# Substitutions in a nanobody against a Campylobacter DUF262 domain-containing protein

Target, a DUF262 domain-containing protein from Campylobacter: MTIKAFKDLILYRIAEKNLHRPGDEMLSYETYEAMLKIANDCYPINLICKDGENRLERVFRWINVKGLYLRYPNVPIFDESDAKYKGDDYIDFDEPLNYAVINEVLFRLTLEKIYRQISDEVVSNYIANSKNIVMEQYI

Starting nanobody, numbered sequentially along the chain: QWQLVESGGGLVQAGGSLRLSCTASGFTSTIYYMGWYRQTAGNEREWVAFIYDSGYTFYADSVKGRFTISRDNAKNTVYLQMNSLKPEDTAVYYCAALVADTSGKSWGQGTPVTVSS

This is the structural model for those sequences.
Amino acid sequence: MTIKAFKDLILYRIAEKNLHRPGDEMLSYETYEAMLKIANDCYPINLICKDGENRLERVFRWINVKGLYLRYPNVPIFDESDAKYKGDDYIDFDEPLNYAVINEVLFRLTLEKIYRQISDEVVSNYIANSKNIVMEQYI
Amino acid sequence: QWQLVESGGGLVQAGGSLRLSCTASGFTSTIYYMGWYRQTAGNEREWVAFIYDSGYTFYADSVKGRFTISRDNAKNTVYLQMNSLKPEDTAVYYCAALVADTSGKSWGQGTPVTVSS
Repeated sequence: MTIKAFKDLILYRIAEKNLHRPGDEMLSYETYEAMLKIANDCYPINLICKDGENRLERVFRWINVKGLYLRYPNVPIFDESDAKYKGDDYIDFDEPLNYAVINEVLFRLTLEKIYRQISDEVVSNYIANSKNIVMEQYI
Repeated sequence: QWQLVESGGGLVQAGGSLRLSCTASGFTSTIYYMGWYRQTAGNEREWVAFIYDSGYTFYADSVKGRFTISRDNAKNTVYLQMNSLKPEDTAVYYCAALVADTSGKSWGQGTPVTVSS
């Protein structure tokens, strides 16, 4: 999902709840915190790296599987006036997990527990499906 | 179980000030943020201000420069200092917290604020 599409979907869902949108800085912060929470619950394949390619200060978590780590994802920039904004770039996260991130952000913004439940279901499905992919590609 | 207890609402004249407080109790897990949202008669909800465990703060544009959020970590209490109040600030103000444990309510009962002109 592109950064633009991701932002548009969250803002659409917020508007359905009659909630005034957050500022873009808050949206970036909550999205990044959601990505880190989800990365801590599972092993996003796009974040898997070898030690030699990432400095220790760029490593989020040790995965005790043949010297593999999770790197920090890039912070999504949603402010269209920011020089770093690239709306056509993809969110630096696994495509199947984008829906989990969206719903976790919606939980954090609305405090409606249904969004956390949906996010957790997506993460559970990802874990079930990604175990075989990790076994094939990195073991 | 955990809860949020809030106070400090009331009636004030335009240009006046109020200070809201909210105390979190019964938490056994991390509080990621505490803050305030308000709901007006039109039923629109707005995040007013909140403070993260990291110390970052965020404000709605409509209150920036007039409202200040602060936290007393020793008491698990947040304060919203509301200065230069306007009639458009009239709303029910809810304390909210994001916690790792989702078994409780994430918001208080609400405290009405009325700003008369």

Nothing here is measured; both the structures and the outcomes are computed predictions.

1. Tyr56Ile yields a binder that is predicted to grip the target more firmly than the starting design. In CDR2, the old tyrosine rests against Tyr29 on a target helix, and isoleucine keeps that contact. Elsewhere, binder Trp47 loses a hydrogen bond to the backbone of target Leu109. A compact aliphatic side chain may fit beside Tyr29 more easily than a second ring, though the contacts do not really explain the gain. This mutant becomes the current lead.

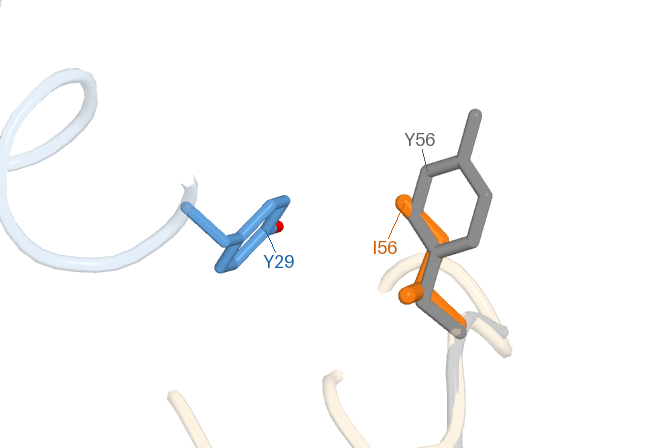
Tyr56Ile beside target Tyr29, with the old side chain in gray, the new one in orange and the target residue in blue. The close-ups each come from a single predicted structure, whose polar contacts are dashed; some don't hold up in repeat predictions, and the text doesn't count them.

2. With Leu98Glu, the binder's modelled hold on the target loosens sharply. In the current lead, this CDR3 leucine sits against target Phe107, Arg108 and Leu111, whereas the mutant cannot be placed reliably on the target. The nearby arginine might seem a good partner for glutamate, but the patch is otherwise hydrophobic, and stripping water from a carboxylate there probably costs too much. Leu98 stays.

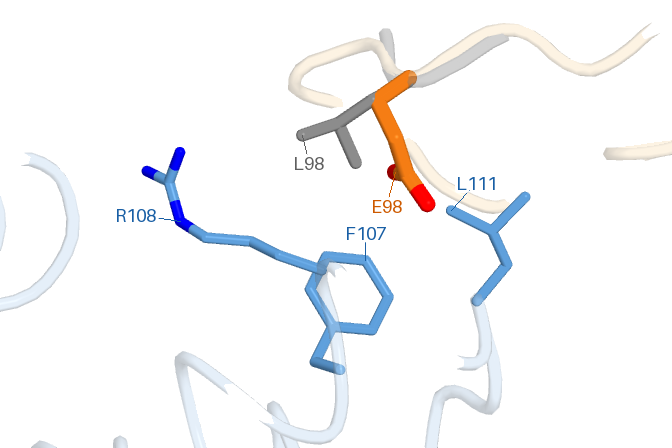
Leu98Glu overlaid on the lead's pose, with target Phe107, Arg108 and Leu111.

3. By the model's reckoning, the Ser106Phe variant is a much weaker binder than the current lead. The CDR3 serine lies against target Leu111, as does neighbouring binder Trp107. With phenylalanine, no convincing complex forms. A ring next to a leucine is reasonable chemistry, so the likely problem is lack of room, and the serine is kept.

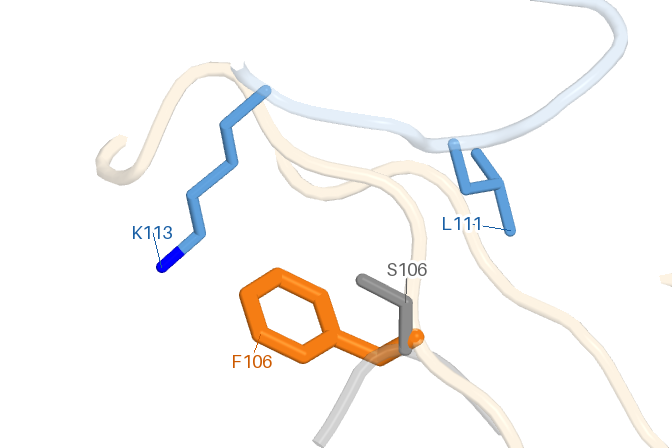
Ser106Phe overlaid on the lead's pose, near target Leu111 and Lys113.

4. The predicted interface after Tyr52Asp/Ser54Phe/Ile56Trp is plausibly far less stable. All three original CDR2 residues gather around target Tyr29, the serine only loosely, and Tyr52 also hydrogen-bonds to target Glu30. The mutant has no dependable binding geometry. Aspartate would bring a negative charge toward Glu30, and two large rings could crowd Tyr29, but these effects cannot be separated. None of the three is kept.

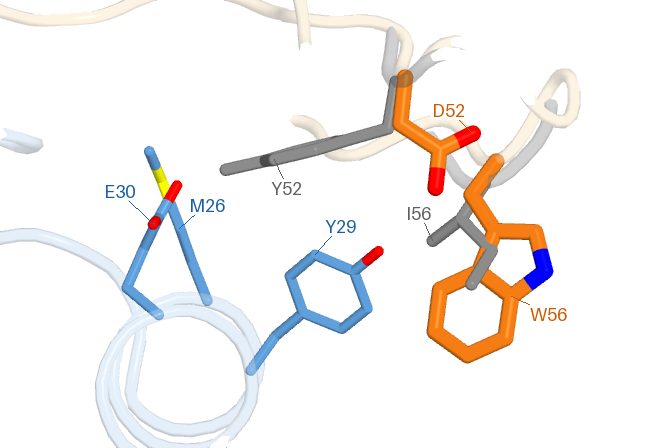
Tyr52Asp and Ile56Trp superimposed on the lead's pose, with target Met26, Tyr29 and Glu30.

5. Tyr52Arg yields a binder expected to grip the target less firmly than the current lead. Like the tyrosine, arginine lies against target Tyr29, and it adds a hydrogen bond there and forms a salt bridge with target Glu30. However, it also sits near the like-charged target Arg108, and the binder shifts. Binder Tyr33 picks up contacts with target Met26 and Glu30, while binder Tyr33, Tyr37 and Arg45 lose hydrogen bonds to the target backbone at Arg108, Leu109 and Asn18, respectively. The salt bridge apparently does not repay that disruption, so Tyr52 stays.

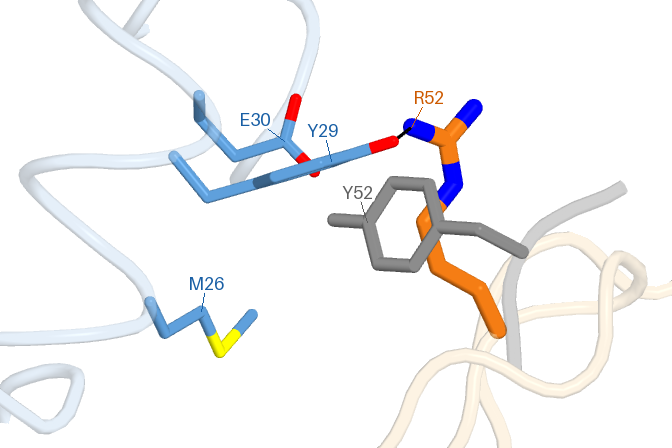
Tyr52Arg with target Met26, Tyr29 and Glu30.

6. With Phe58Asn/Ala97Met/Ser106Asp, the computed hold on the target becomes much looser. In the current lead, Phe58 of CDR2 covers target Glu25, Met26 and Tyr29, while in CDR3 Ala97 grazes target Leu111 and Ser106 rests on it. The model finds no clear placement for the mutant, which is dropped. Losing the aromatic cover could be responsible, as could adding bulk or charge beside Leu111.

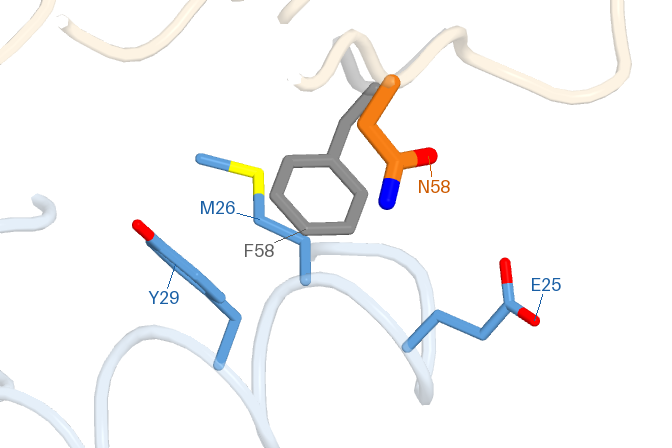
Phe58Asn overlaid on the lead's pose, with target Glu25, Met26 and Tyr29.

7. The model rates Tyr52Phe/Phe58Tyr/Leu98Ile a far weaker binder than the current lead. The original residues contact both the target helix carrying Tyr29 and the patch around target Arg108, and the mutant has no trustworthy docked position. Each substitution looks conservative, yet position 52 loses the hydroxyl suited to bonding with target Glu30, position 58 gains a hydroxyl, and the branch point at 98 moves toward the backbone. Any of these could matter, and all are discarded.

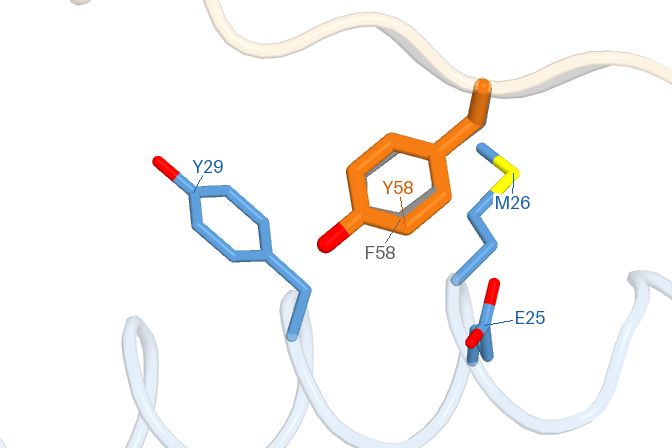
Phe58Tyr superimposed on the lead's pose, beside target Glu25, Met26 and Tyr29.

8. After Tyr32Asp/Thr57Ile/Thr102Trp, the modelled interface is plausibly more stable. In CDR3, Thr102 touches target Lys113 and hydrogen-bonds to it through the binder backbone; tryptophan instead spreads across target Phe107, Lys113 and Arg116. In CDR1, Tyr32 has no lasting contact, but aspartate forms a salt bridge with target Arg108, despite lying near target Glu33. Position 57 in CDR2 makes no consistent contact either way. In the framework, Glu44 gains a hydrogen bond to the backbone of target His20, and Trp47 loses contact with target Arg21. The broader packing, the salt bridge or both may account for the gain. All three substitutions pass into the current lead.

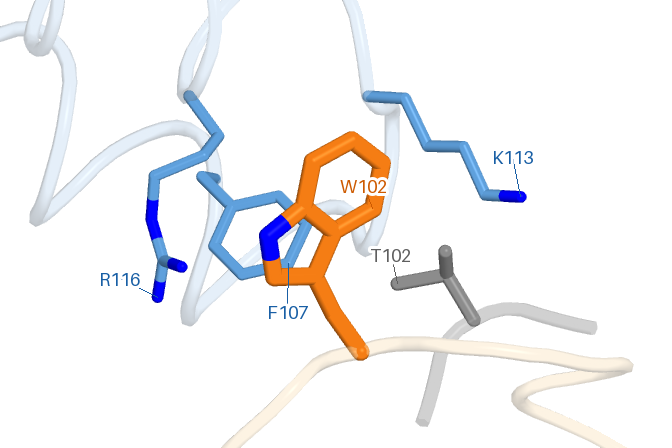
Thr102Trp with target Phe107, Lys113 and Arg116.

9. Phe50Val/Ser54Trp/Ala96Leu gives a binder predicted to grip far less firmly than the current lead. Beforehand, CDR2 residues Phe50 and Ser54 respectively touch target Met26 and hydrogen-bond to target Tyr29, and Ala96 of CDR3 just reaches target Leu111. Afterward, the binder's position is too uncertain to read contacts from. Enlarging two small residues may cause crowding, while valine may leave a gap over Met26. The set is not kept.

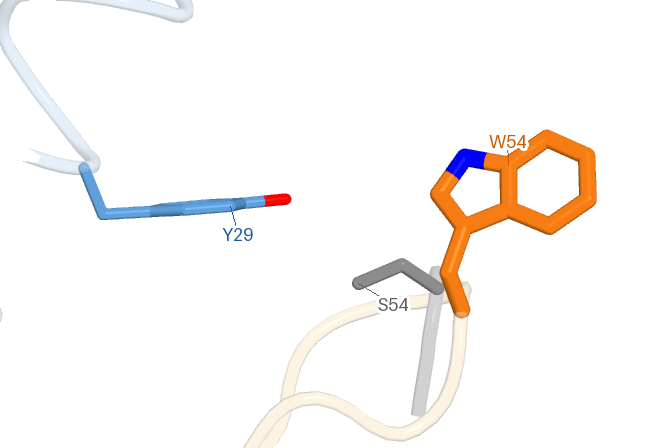
Ser54Trp beside target Tyr29.

10. With Ser54Pro/Ala97Leu/Trp102Lys, the predicted hold slackens greatly. The current lead has Ser54 bonded to target Tyr29, Ala97 at the edge of target Leu111, and Trp102 across target Phe107, Lys113 and Arg116. No well-defined complex emerges for the mutant. Proline removes a hydroxyl and constrains CDR2, leucine adds bulk, and lysine brings positive charge toward two basic residues. All are possible causes, and the lead stands.

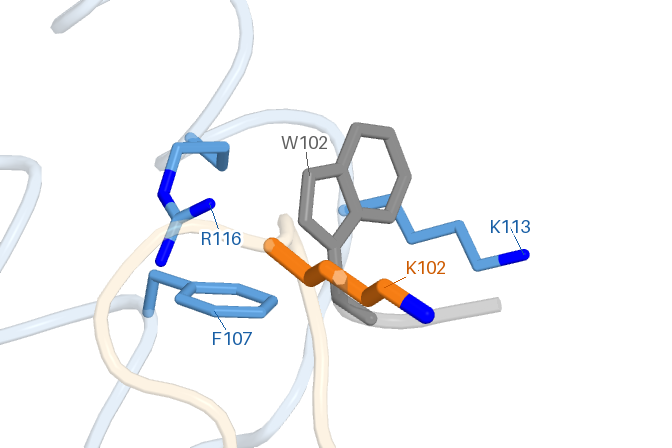
Trp102Lys overlaid on the lead's pose, with target Phe107, Lys113 and Arg116.

11. By the model's reckoning, Tyr33Gly/Ile56Val/Trp102Ser is a stronger binder than the current lead. Glycine in CDR1 gives up the tyrosine's hydrogen bond to the backbone of target Arg108, and valine still rests on target Tyr29. Serine trades the tryptophan's broad packing for a hydrogen bond from its own backbone to target Lys113. Binder Trp47 regains its bond to the backbone of target Leu109 and meets target Leu111, while leaving target Pro22. Binder Asp32 is no longer near target Glu33, and binder Phe50 loses touch with target Met26. Smaller side chains may let the framework seat better, though no single substitution can be credited. This mutant becomes the current lead.

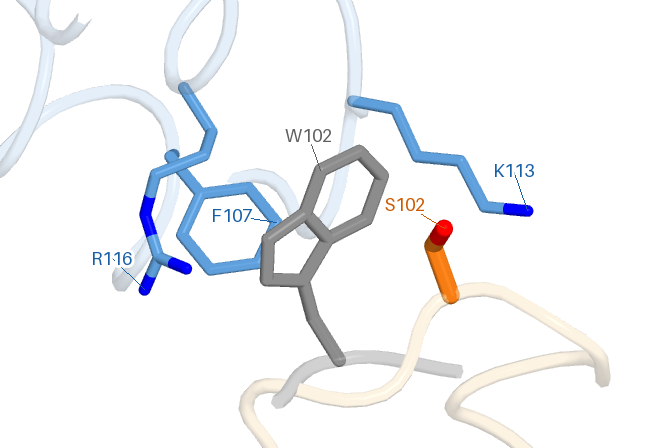
Trp102Ser with target Phe107, Lys113 and Arg116.

12. The computed interface after Asp32Asn/Phe58Leu/Leu98Asp is plausibly much less stable. In the current lead, Leu98 leans on target Arg108, Asp32 now only brushes it, and Phe58 spans target Glu25, Met26 and Tyr29. The mutant cannot be docked with any certainty and is dropped. An acid at 98 recalls Leu98Glu, but losing the ring at 58 or the charge at 32 may contribute.

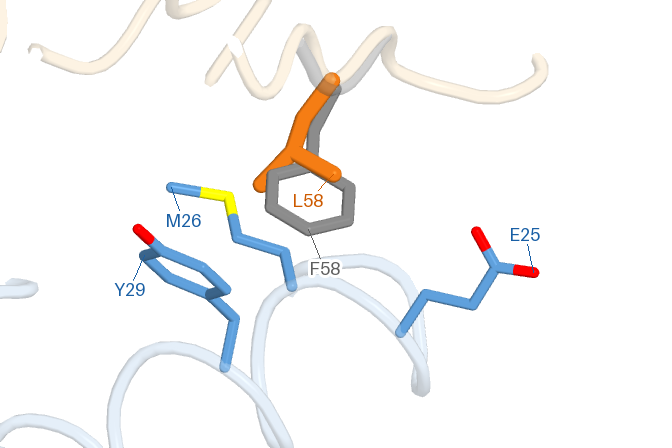
Phe58Leu superimposed on the lead's pose, with target Glu25, Met26 and Tyr29.

13. Asp32Leu/Ala100Ser/Gly104Glu yields a binder expected to grip about as firmly as the current lead. Leucine at 32 skims target Arg108, just as aspartate does. In CDR3, position 100 goes from a glancing contact with target Arg116 to a hydrogen bond through the binder backbone, while position 104 loses its faint contact with target Lys113. Binder Arg45 gains a bond to the backbone of target Lys17. These peripheral positions seem tolerant, and the added hydrogen bonds bring no evident net benefit. The lead is unchanged.

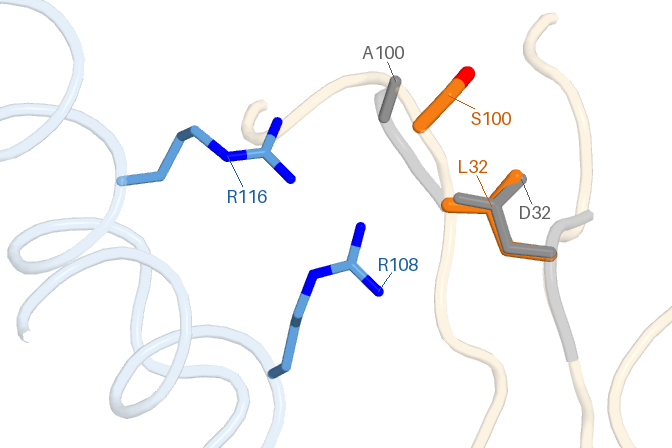
Ala100Ser and Asp32Leu with target Arg108 and Arg116.

14. With Ser54Ile, the binder's modelled hold on the target loosens. Serine hydrogen-bonds to target Tyr29, whereas isoleucine can only lie against it. Because this substitution comes alone, it suggests that a small polar residue suits this CDR2 position better than extra hydrophobic surface. That also fits the combinations carrying phenylalanine, tryptophan or proline here. Ser54 stays.

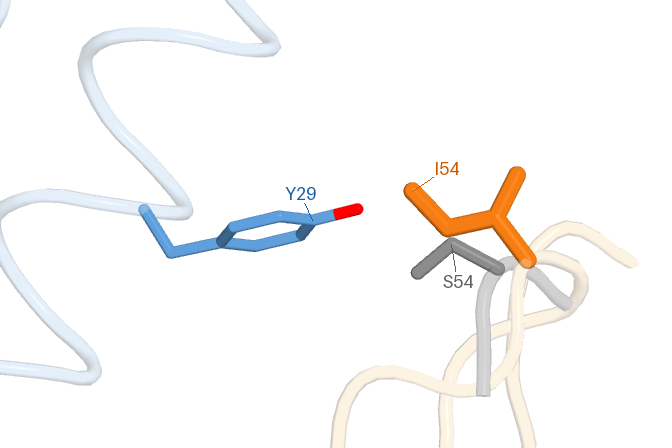
Ser54Ile beside target Tyr29.

15. The model judges Phe58Ile/Ala97Ile/Ser102Ala a much weaker binder than the current lead. The original residues supply the ring over target Glu25, Met26 and Tyr29, a light touch on target Leu111, and a backbone hydrogen bond to target Lys113. The mutant settles into no reliable arrangement and is set aside. Alanine could in principle keep a backbone bond, so the lost ring and the extra bulk at 97 are the likelier causes.

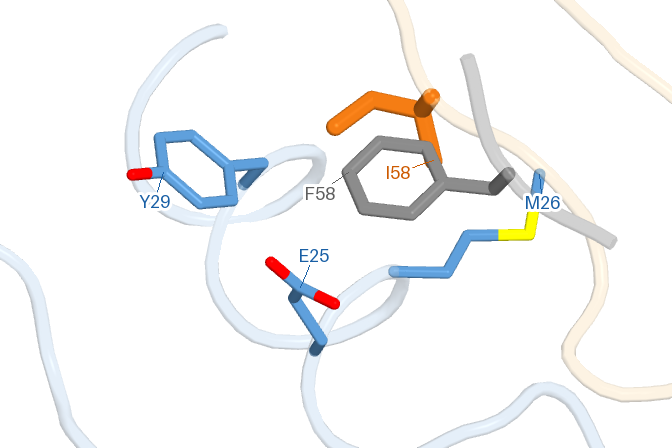
Phe58Ile with target Glu25, Met26 and Tyr29.

16. After Phe58Tyr/Leu98Asn/Gly104Gln, the predicted interface is plausibly far less stable. In the current lead, Phe58 lies on the target helix around Met26, Leu98 meets target Arg108, and Gly104 grazes target Lys113. The mutant's placement is unresolved. Since position 104 accepts glutamate in mutant 13, added polarity at 58 or 98 is the more probable explanation. These substitutions are not kept.

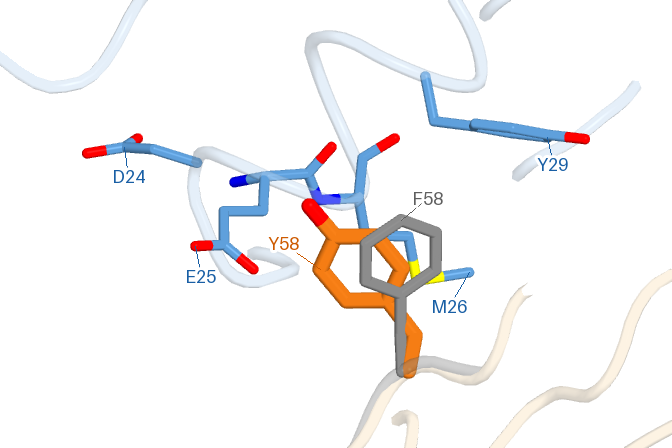
Phe58Tyr overlaid on the lead's pose, with target Asp24, Glu25, Met26 and Tyr29.

The best design overall is mutant 11, which differs from the start by Tyr32Asp/Tyr33Gly/Tyr56Val/Thr57Ile/Thr102Ser. It is predicted to be a far better binder than the starting nanobody, although confidence in its modelled interface is only moderate.

Final sequence: QWQLVESGGGLVQAGGSLRLSCTASGFTSTIDGMGWYRQTAGNEREWVAFIYDSGVIFYADSVKGRFTISRDNAKNTVYLQMNSLKPEDTAVYYCAALVADSSGKSWGQGTPVTVSS

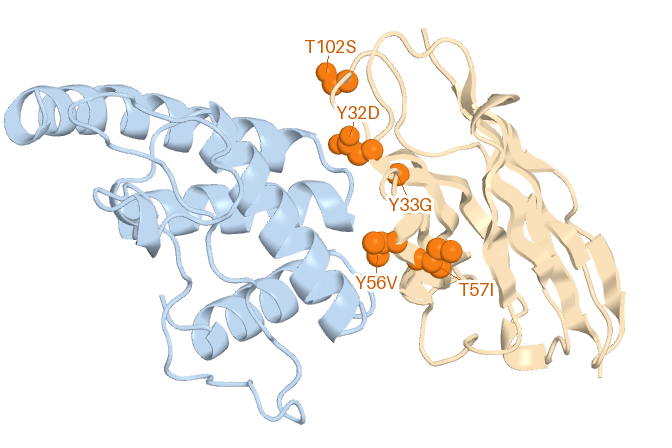
The whole final complex, with the target in pale blue, the binder in pale orange and the side chains that differ from the start as orange spheres.

For this target, the predictions favor a binder that uses its framework as well as its loops. Binder Glu44, Arg45 and Glu46 run along the target loop at Asn18 and His20, with Arg45 pairing backbone to backbone. Binder Trp47 sits among target Leu19, Met26, Leu109 and Leu111, and binder Trp107 also meets Leu111. These positions are never varied, so the case for keeping them rests on contacts alone.

Against the target helix bearing Met26, Tyr29 and Glu30, the favored CDR2 has a hydrogen-bonding tyrosine at 52, a small polar serine at 54, a compact aliphatic residue at 56 and phenylalanine at 58. Every mutant replacing Phe58 fares much worse, though always with other substitutions present. In CDR3, the predictions favor leucine at 98 against target Arg108 and a small residue at 106 beside target Leu111, probably with alanines at 96 and 97. Binder positions 32, 33, 100, 102 and 104 allow more freedom. The main things to avoid are negative charge at 98, charge at 52, hydrophobic bulk at 54 and larger CDR3 side chains crowding target Leu111.